# Minibinder variants against methylmalonyl-CoA epimerase

The binder covered a mixed surface on methylmalonyl-CoA epimerase from Actinomycetota: a helix bearing proline, phenylalanine and basic side chains, neighbouring strands, and loops in which hydrophobic and charged residues lay side by side.

Target sequence: MFAYNLHHVAIAVHDLDAALESHRLQYGIEASHREVVSSQGVEEAMLSIGGSSVQLLTPLSADSPVGRFLEKRGEGLHHIAYAVSDLEASLAHLAATGVRLIDTEPRIGGGGHRIAFVHPSSFGGTLIELVEVVR

Starting binder, 73 residues: SRAIDVFYDLADEVLNEYGEVDVAKDFAALVKKRIEESGQLSDEEKEEVIAFLEEHPTMVFIEIYKANPRGLQ

Computed backbone of the complex, before any changes:
């Protein structure tokens, strides 16, 4: 079981509207999708580019987890996401090979896709998300 | 809010004490216990922050980890 695409690169921002306008003006890229993801405490916008996306994340409140992170560390890269064809099989493979997992079971993320996060220690502190795209 | 500030302080203490815990649900269980034992929160405040934790267990773990990478091994 393996990843077949870079699904998105996620960037945490203070002001989603300002970041969207900046991307539109500076790079000519507009949001293809925008969604409140209550389980993560964020609003996200997906900017499609080259078969993948840039995901902009903004906290729903200053007290949400991403809001607290932004207060301490500022805006910037949050995680990368790989699209996988079989999330359960991918998680089982990672566990069997000794990769530390934050989520041992799939959960529902943005767009209704099934997701799981891999512990950042598995790749030098880089947070990796696995996404199984809902057809 | 003051209760959410205390919540994040308690969660950070748990991360520093239990740096070997990787799974968000296991981490959240430890944080919940710490909240229940706290003398810094009223019973109403405890209910509030436990509900918050149970809504966001993965994101709480992720963001505390990312904000304080020295807290891990």
């Amino acid at each position: 079981m393996f990843a077949y695409n870079l699904h998105h690169v996620a960037i945490a921002v203070h002001d989603l509207d300002a970041a969207l306008e900046s991307h539109r003006l500076q790079y000519g890229i507009e949001a293809s999708h925008r969604e409140v993801v209550s389980s993560q405490g964020v609003e996200e916008a997906m900017l499609s580019i080259g078969g993948s996306s840039v995901q902009l994340l903004t906290p729903l409140s200053a007290d949400s987890p991403v809001g607290r992170f932004l207060e301490k560390r500022g805006e910037g890269l949050h995680h990368i996401a790989y699209a996988v064809s079989d999330l359960e099989a991918s998680l089982a493979h990672l566990a069997a090979t000794g990769v530390r997992l934050i989520d041992t079971e799939p959960r529902i993320g943005g767009g209704g896709h099934r997701i799981a996060f891999v512990h950042p220690s598995s790749f030098g502190g880089t947070l990796i998300e696995l996404v199984e795209v809902v057809r | 809010s003051r209760a959410i500030d205390v919540f994040y302080d308690l969660a950070d203490e748990v991360l520093n004490e239990y740096g070997e815990v990787d799974v968000a649900k296991d981490f959240a269980a430890l944080v919940k216990k710490r909240i229940e034992e706290s003398g810094q929160l009223s019973d109403e405040e405890k209910e509030e922050v436990i509900a918050f934790l149970e809504e966001h267990p993965t994101m709480v773990f992720i963001e505390i980890y990312k904000a304080n990478p020295r807290g891990l091994q």

All structures and binding outcomes here are predictions, with no affinity measurements behind them.

In the starting model, binder helix 4 ran across target I102, F117, H119, L127, P65 and F69. Helix 1 met target D63 and R68, while the loop leading into helix 2 followed the target segment from R100 to T104. Each candidate was made from, and compared with, the best design up to that point, called the baseline.

## Helix 1 and the ends of helix 4

I4M, in binder helix 1, was predicted to be beneficial. Both isoleucine and methionine rested against target D63, so the contacts did not explain the gain, although the flexible, unbranched methionine may have fitted more easily. M4 was carried forward.

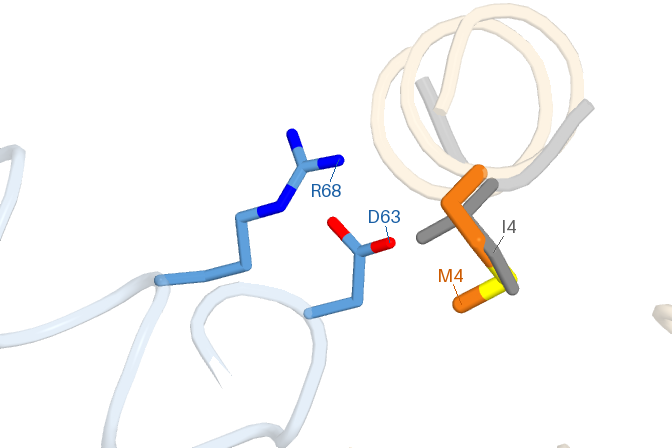
I4M beside target D63 and R68, with the old side chain gray, the new one orange and target residues blue. In every panel, a dashed line is a polar contact in that particular model; the text goes by what most predictions agree on, which may be fewer bonds.

The candidate combining A24N, T58A and P69E ranked far lower and was dropped. In helix 4, alanine lacked the hydroxyl of T58, which had hydrogen-bonded to target D103 and lain against R107. In helix 2, N24 touched target T104 but lost the backbone hydrogen bond to I102, and nearby binder D22 lost its contacts with target R100 and H119. Binder position 69 only grazed target R73 in either form. Either lost hydrogen bond could have mattered.

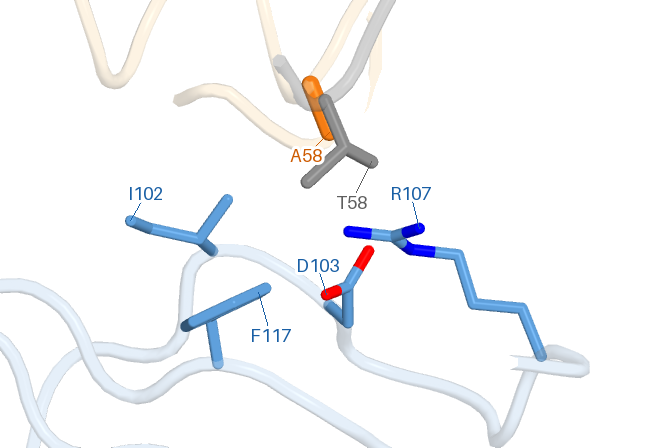
T58A with target I102, D103, R107 and F117.

Y8D, V23L and Q73H together underperformed by a wide margin in silico. In helix 1, Y8 had hydrogen-bonded to the backbone of target D63 and leaned on R68, whereas D8 formed salt bridges with target R68 and K72. Binder S1 and M4 left target D63, and binder D5 lost its salt bridge, suggesting that the helix had shifted. L23 added contact with target L101, and the binder's terminal H73 found no stable partner. The baseline was retained.

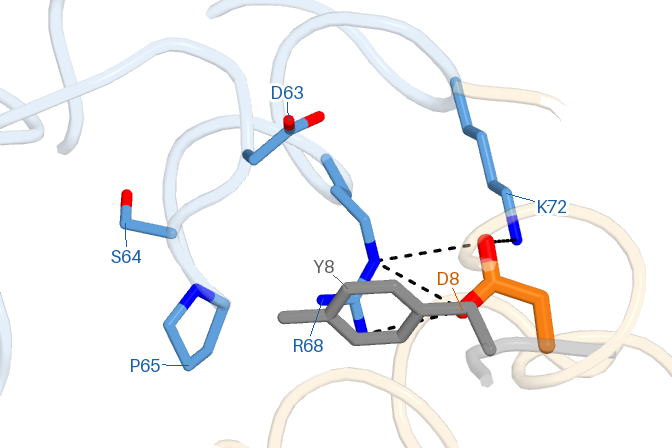
Y8D among target D63, S64, P65, R68 and K72.

E63Q, K66G and N68Y were predicted to be strongly deleterious as a set and were not kept. The binder could not be placed reliably, leaving its new contacts unknown. In baseline helix 4, E63 and K66 had both touched target F69 and hydrogen-bonded to H78, while loop residue N68 was peripheral. Glycine removes the side chain and tends to destabilize helices, making K66G a plausible but unproven contributor.

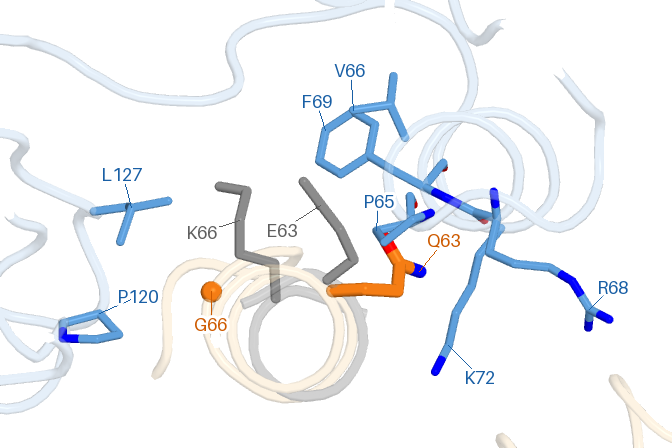
E63Q and K66G near target P65, V66, F69 and L127.

## The loop before helix 2

With D22S alone, the binder was predicted to bind more tightly. Serine stayed against target R100 and H119, but exchanged the aspartate's salt bridge to R100 for a hydrogen bond to the backbone of target L101. A small neutral hydroxyl may have suited this close approach because it costs less to desolvate than a carboxylate. S22 joined M4 in the baseline.

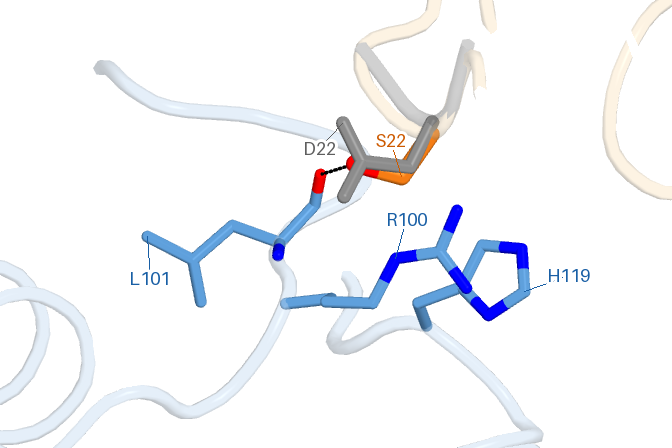
D22S beside target R100, L101 and H119.

## The middle of helix 4

E63Y was predicted to be neutral. Glutamate had contacted target P65, V66 and F69 and hydrogen-bonded to H78, whereas tyrosine lay against target P65, R68 and F69. Packing by the ring may have roughly repaid the lost polar interaction. The baseline kept E63.

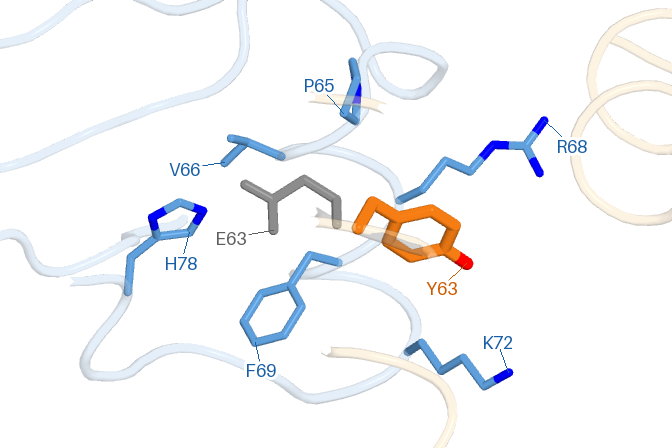
E63Y with target P65, V66, R68, F69 and H78.

F61N ranked far below the baseline and was discarded. Phenylalanine had covered target I102 and H119, which the shorter, polar asparagine scarcely reached. New contacts from binder T58, Y65 and K66 did not compensate. As a single substitution, this pointed to a need for hydrophobic bulk at binder position 61.

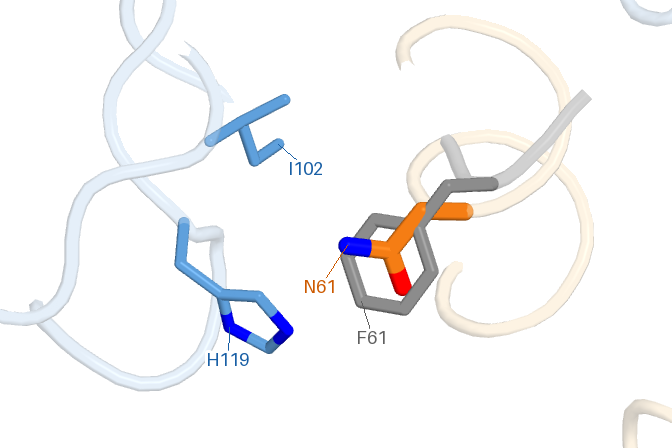
F61N opposite target I102 and H119.

## Helix 1, helix 4 and the flanking loops

Y8D, this time alone, was predicted to bind more weakly and was not adopted. Aspartate again replaced the tyrosine's packing and its hydrogen bond to the target D63 backbone with salt bridges to target R68 and K72. Binder M4 gained contacts with target R68 as well. Matching charges at this edge was apparently worth less than the fit of the ring and its hydroxyl.

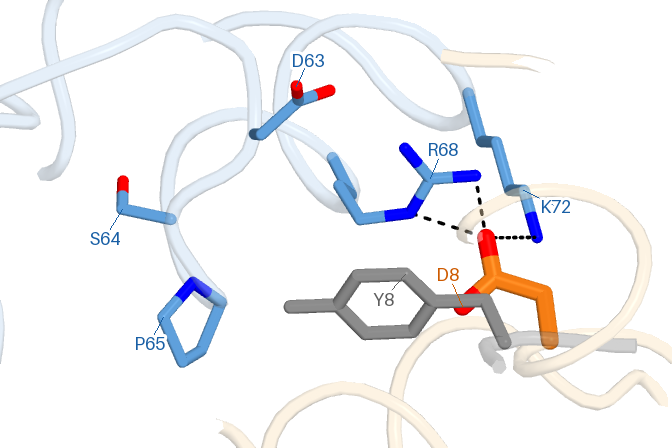
Y8D near target D63, S64, P65, R68 and K72.

A candidate carrying Y8R, A24R and K66V greatly underperformed in silico, so the baseline stood. It yielded no dependable model of the complex. The original residues had hydrogen-bonded to the target backbone at D63, I102 and H78, respectively. Repulsion between binder R8 and target R68, crowding at the former alanine, and valine's short reach were all possible causes.

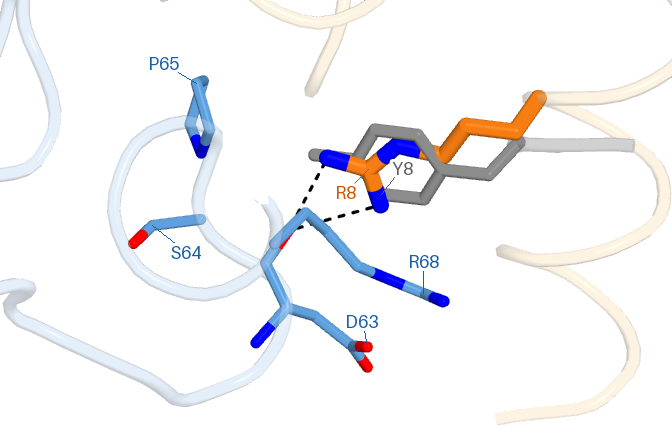
Y8R with target D63, S64, P65 and R68.

H56Q, T58F and K66N together ranked far lower and were set aside. The binding geometry was again uncertain. In the baseline, loop residue H56 had hydrogen-bonded to the backbone of target S39, T58 to target D103, and K66 to the backbone of target H78. Phenylalanine offers no hydroxyl and asparagine is much shorter than lysine, but the effects could not be separated.

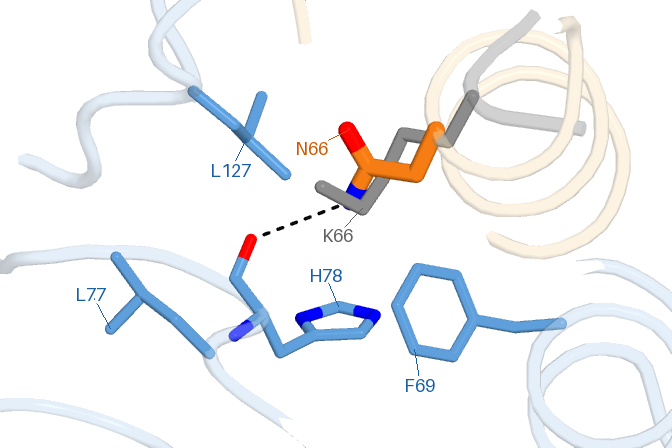
K66N beside target F69, L77, H78 and L127.

The combination of M4I, E63L and K66F was predicted to bind much more weakly and was rejected. L63 lay against target P65, R68 and F69, while F66 met target F69, P120 and L127 and made a backbone hydrogen bond to R73. Both hydrogen bonds to target H78 disappeared, and M4I undid an earlier gain. The added hydrophobic contact seemed insufficient in this combination, though no one mutation could be blamed for the size of the drop.

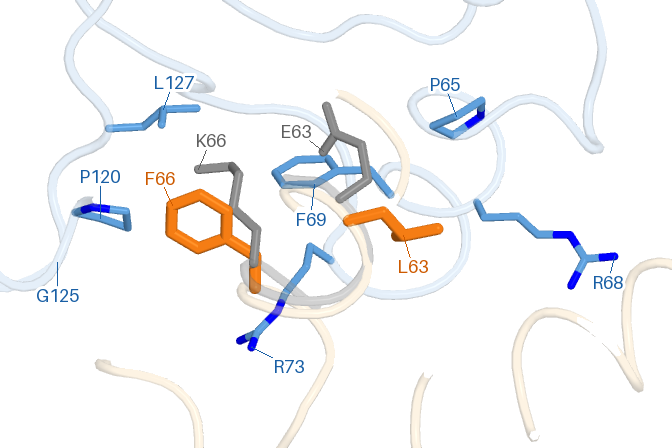
K66F and E63L among target P65, R68, F69, P120 and L127.

S1D, V21D and V60E were jointly predicted to be highly deleterious, leaving the baseline unchanged. No trustworthy placement emerged. Binder S1 had made a backbone hydrogen bond to target D63, while the two valines only brushed target R100 and P65, respectively. Aspartate at the binder's N-terminus may have repelled target D63, and charges in place of the valines may have disturbed the binder's own fold.

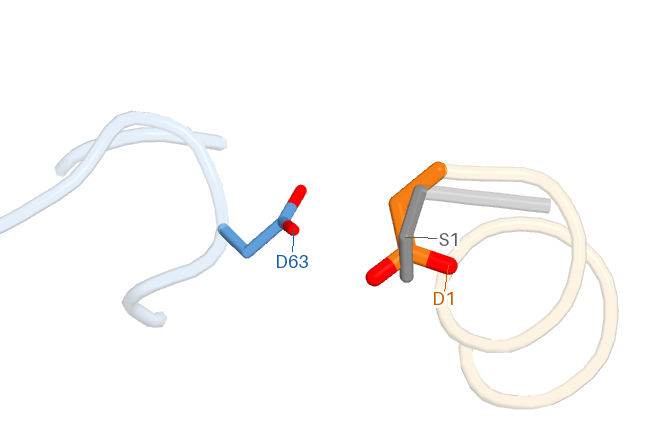
S1D near target D63, with the variant laid onto the earlier design's pose.

## The C-terminal turns of helix 4

E63Y, Y65I and K66F together outperformed the baseline in silico. Y63 contacted target P65, R68 and F69, and F66 contacted target F69 and L127, with both hydrogen bonds to H78 given up. I65 kept the tyrosine's contacts with target H119 and P120 and also reached I102, which binder I62 released. Binder A24 gained packing against target I102, and binder L72 against target P120 and G125.

All three mutations were carried forward. E63Y alone had been neutral, and K66F had appeared in a much lower-ranked candidate, so the gain may have come from Y65I or from the three side chains forming a hydrophobic face together. Neither Y65I nor K66F was tested alone.

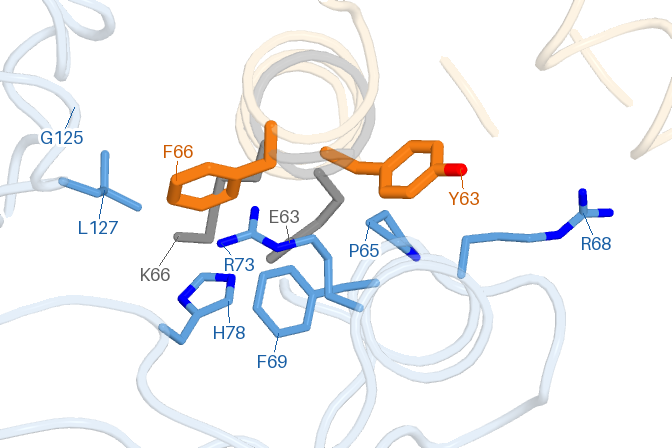
E63Y and K66F with target P65, R68, F69, H78 and L127.

V60L, Y63E and I65D ranked far below this new baseline and were not retained. L60 gained contact with target P65, and E63 recovered its hydrogen bond to target H78. D65 hydrogen-bonded to target H119 but lost the isoleucine's packing against I102, H119 and P120, and binder D5 lost its salt bridge to target R68. Since glutamate and tyrosine had earlier ranked alike at binder position 63, a carboxylate on the largely nonpolar patch facing position 65 was a likely, though unisolated, cause.

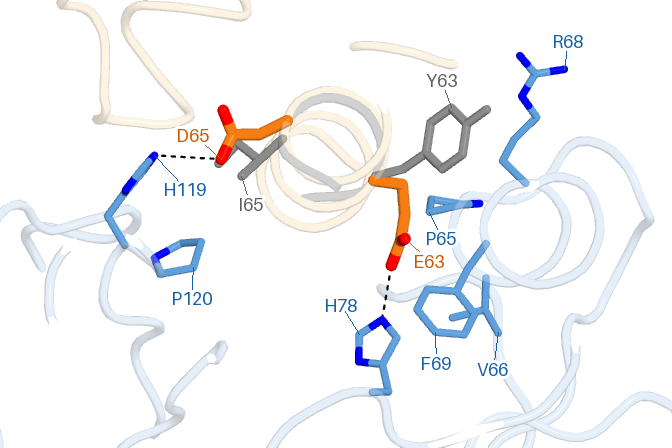
Y63E and I65D near target P65, F69, H78, H119 and P120.

Y63F ranked about level with the baseline. Phenylalanine met the same target residues, P65, R68 and F69, suggesting that the tyrosine hydroxyl contributed little. Elsewhere, binder E20 lost a backbone hydrogen bond to target R100 and binder S22 lost contact with target H119, with no evident net cost. Y63 stayed.

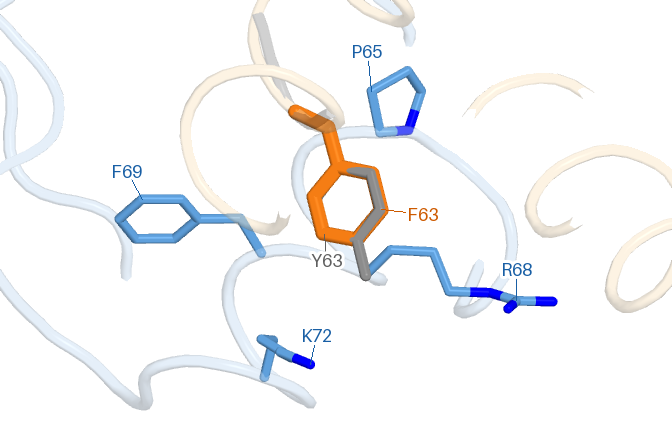
Y63F beside target P65, R68, F69 and K72.

## Helix 3 and the rim

The candidate with S1N, V21W and F52Y was predicted to bind far more weakly and was dropped. N1 lost the backbone hydrogen bond to target D63, and W21 made no persistent contact with the target. In helix 3, Y52 lay against target S64 and P65 just as phenylalanine had. These modest changes did not explain so large a fall, although the bulkier side chains may have strained the binder's own packing.

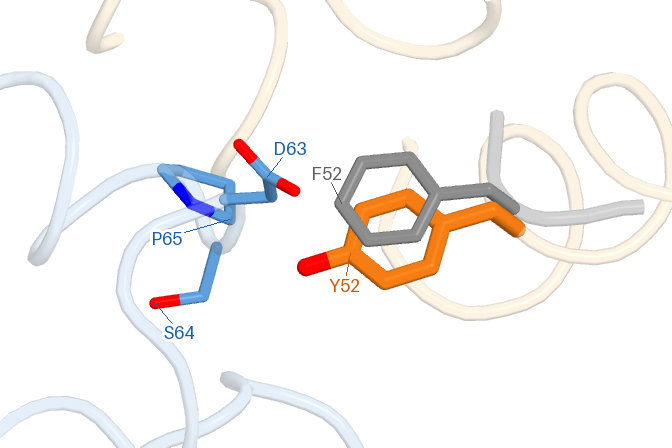
F52Y with target D63, S64 and P65.

## The whole interface

The best design carried I4M, D22S, E63Y, Y65I and K66F. It ranked far higher than the start, and its interface was predicted with confidence.

Final sequence: SRAMDVFYDLADEVLNEYGEVSVAKDFAALVKKRIEESGQLSDEEKEEVIAFLEEHPTMVFIYIIFANPRGLQ

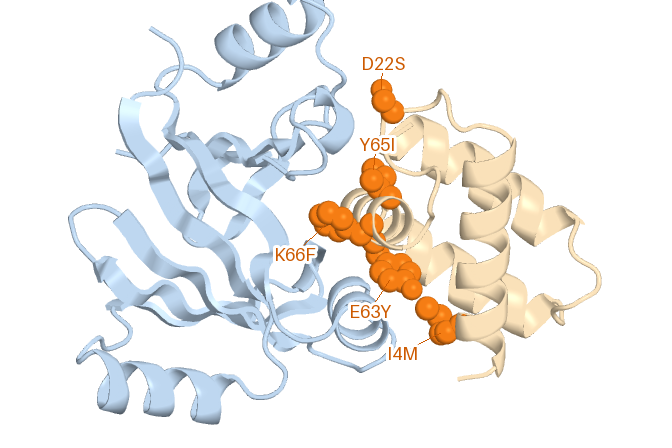
The final complex, with the target pale blue, the binder pale orange and side chains that differ from the start as orange spheres.

The predictions favored a largely hydrophobic face on binder helix 4. The clearest single-mutation evidence supported F61, over target I102. I65 against target I102, H119 and P120, and F66 against target F69 and L127, were favored in combination with Y63. Binder position 63 accepted either tyrosine or phenylalanine in that setting, and hydrogen bonds to target H78 were dispensable. Binder M59 and I62 completed the face but were never varied.

Around this core, the models preferred methionine to isoleucine at binder position 4, tyrosine to aspartate at 8, and small, neutral serine to aspartate at 22. The best design also kept hydrogen bonds from binder S1, A24, H56 and T58 to target D63, I102, S39 and D103, respectively, although those positions were changed only in groups.

The predictions argued against a short polar residue at binder position 61 and against trading the ring of Y8 for salt bridges. More tentatively, they disfavored an acidic residue at binder position 65, glycine or short side chains at 66, and charged or very bulky replacements for V21 and V60. Overall, they favored close nonpolar packing, edged by hydrogen bonds to the target backbone, over added charge pairs.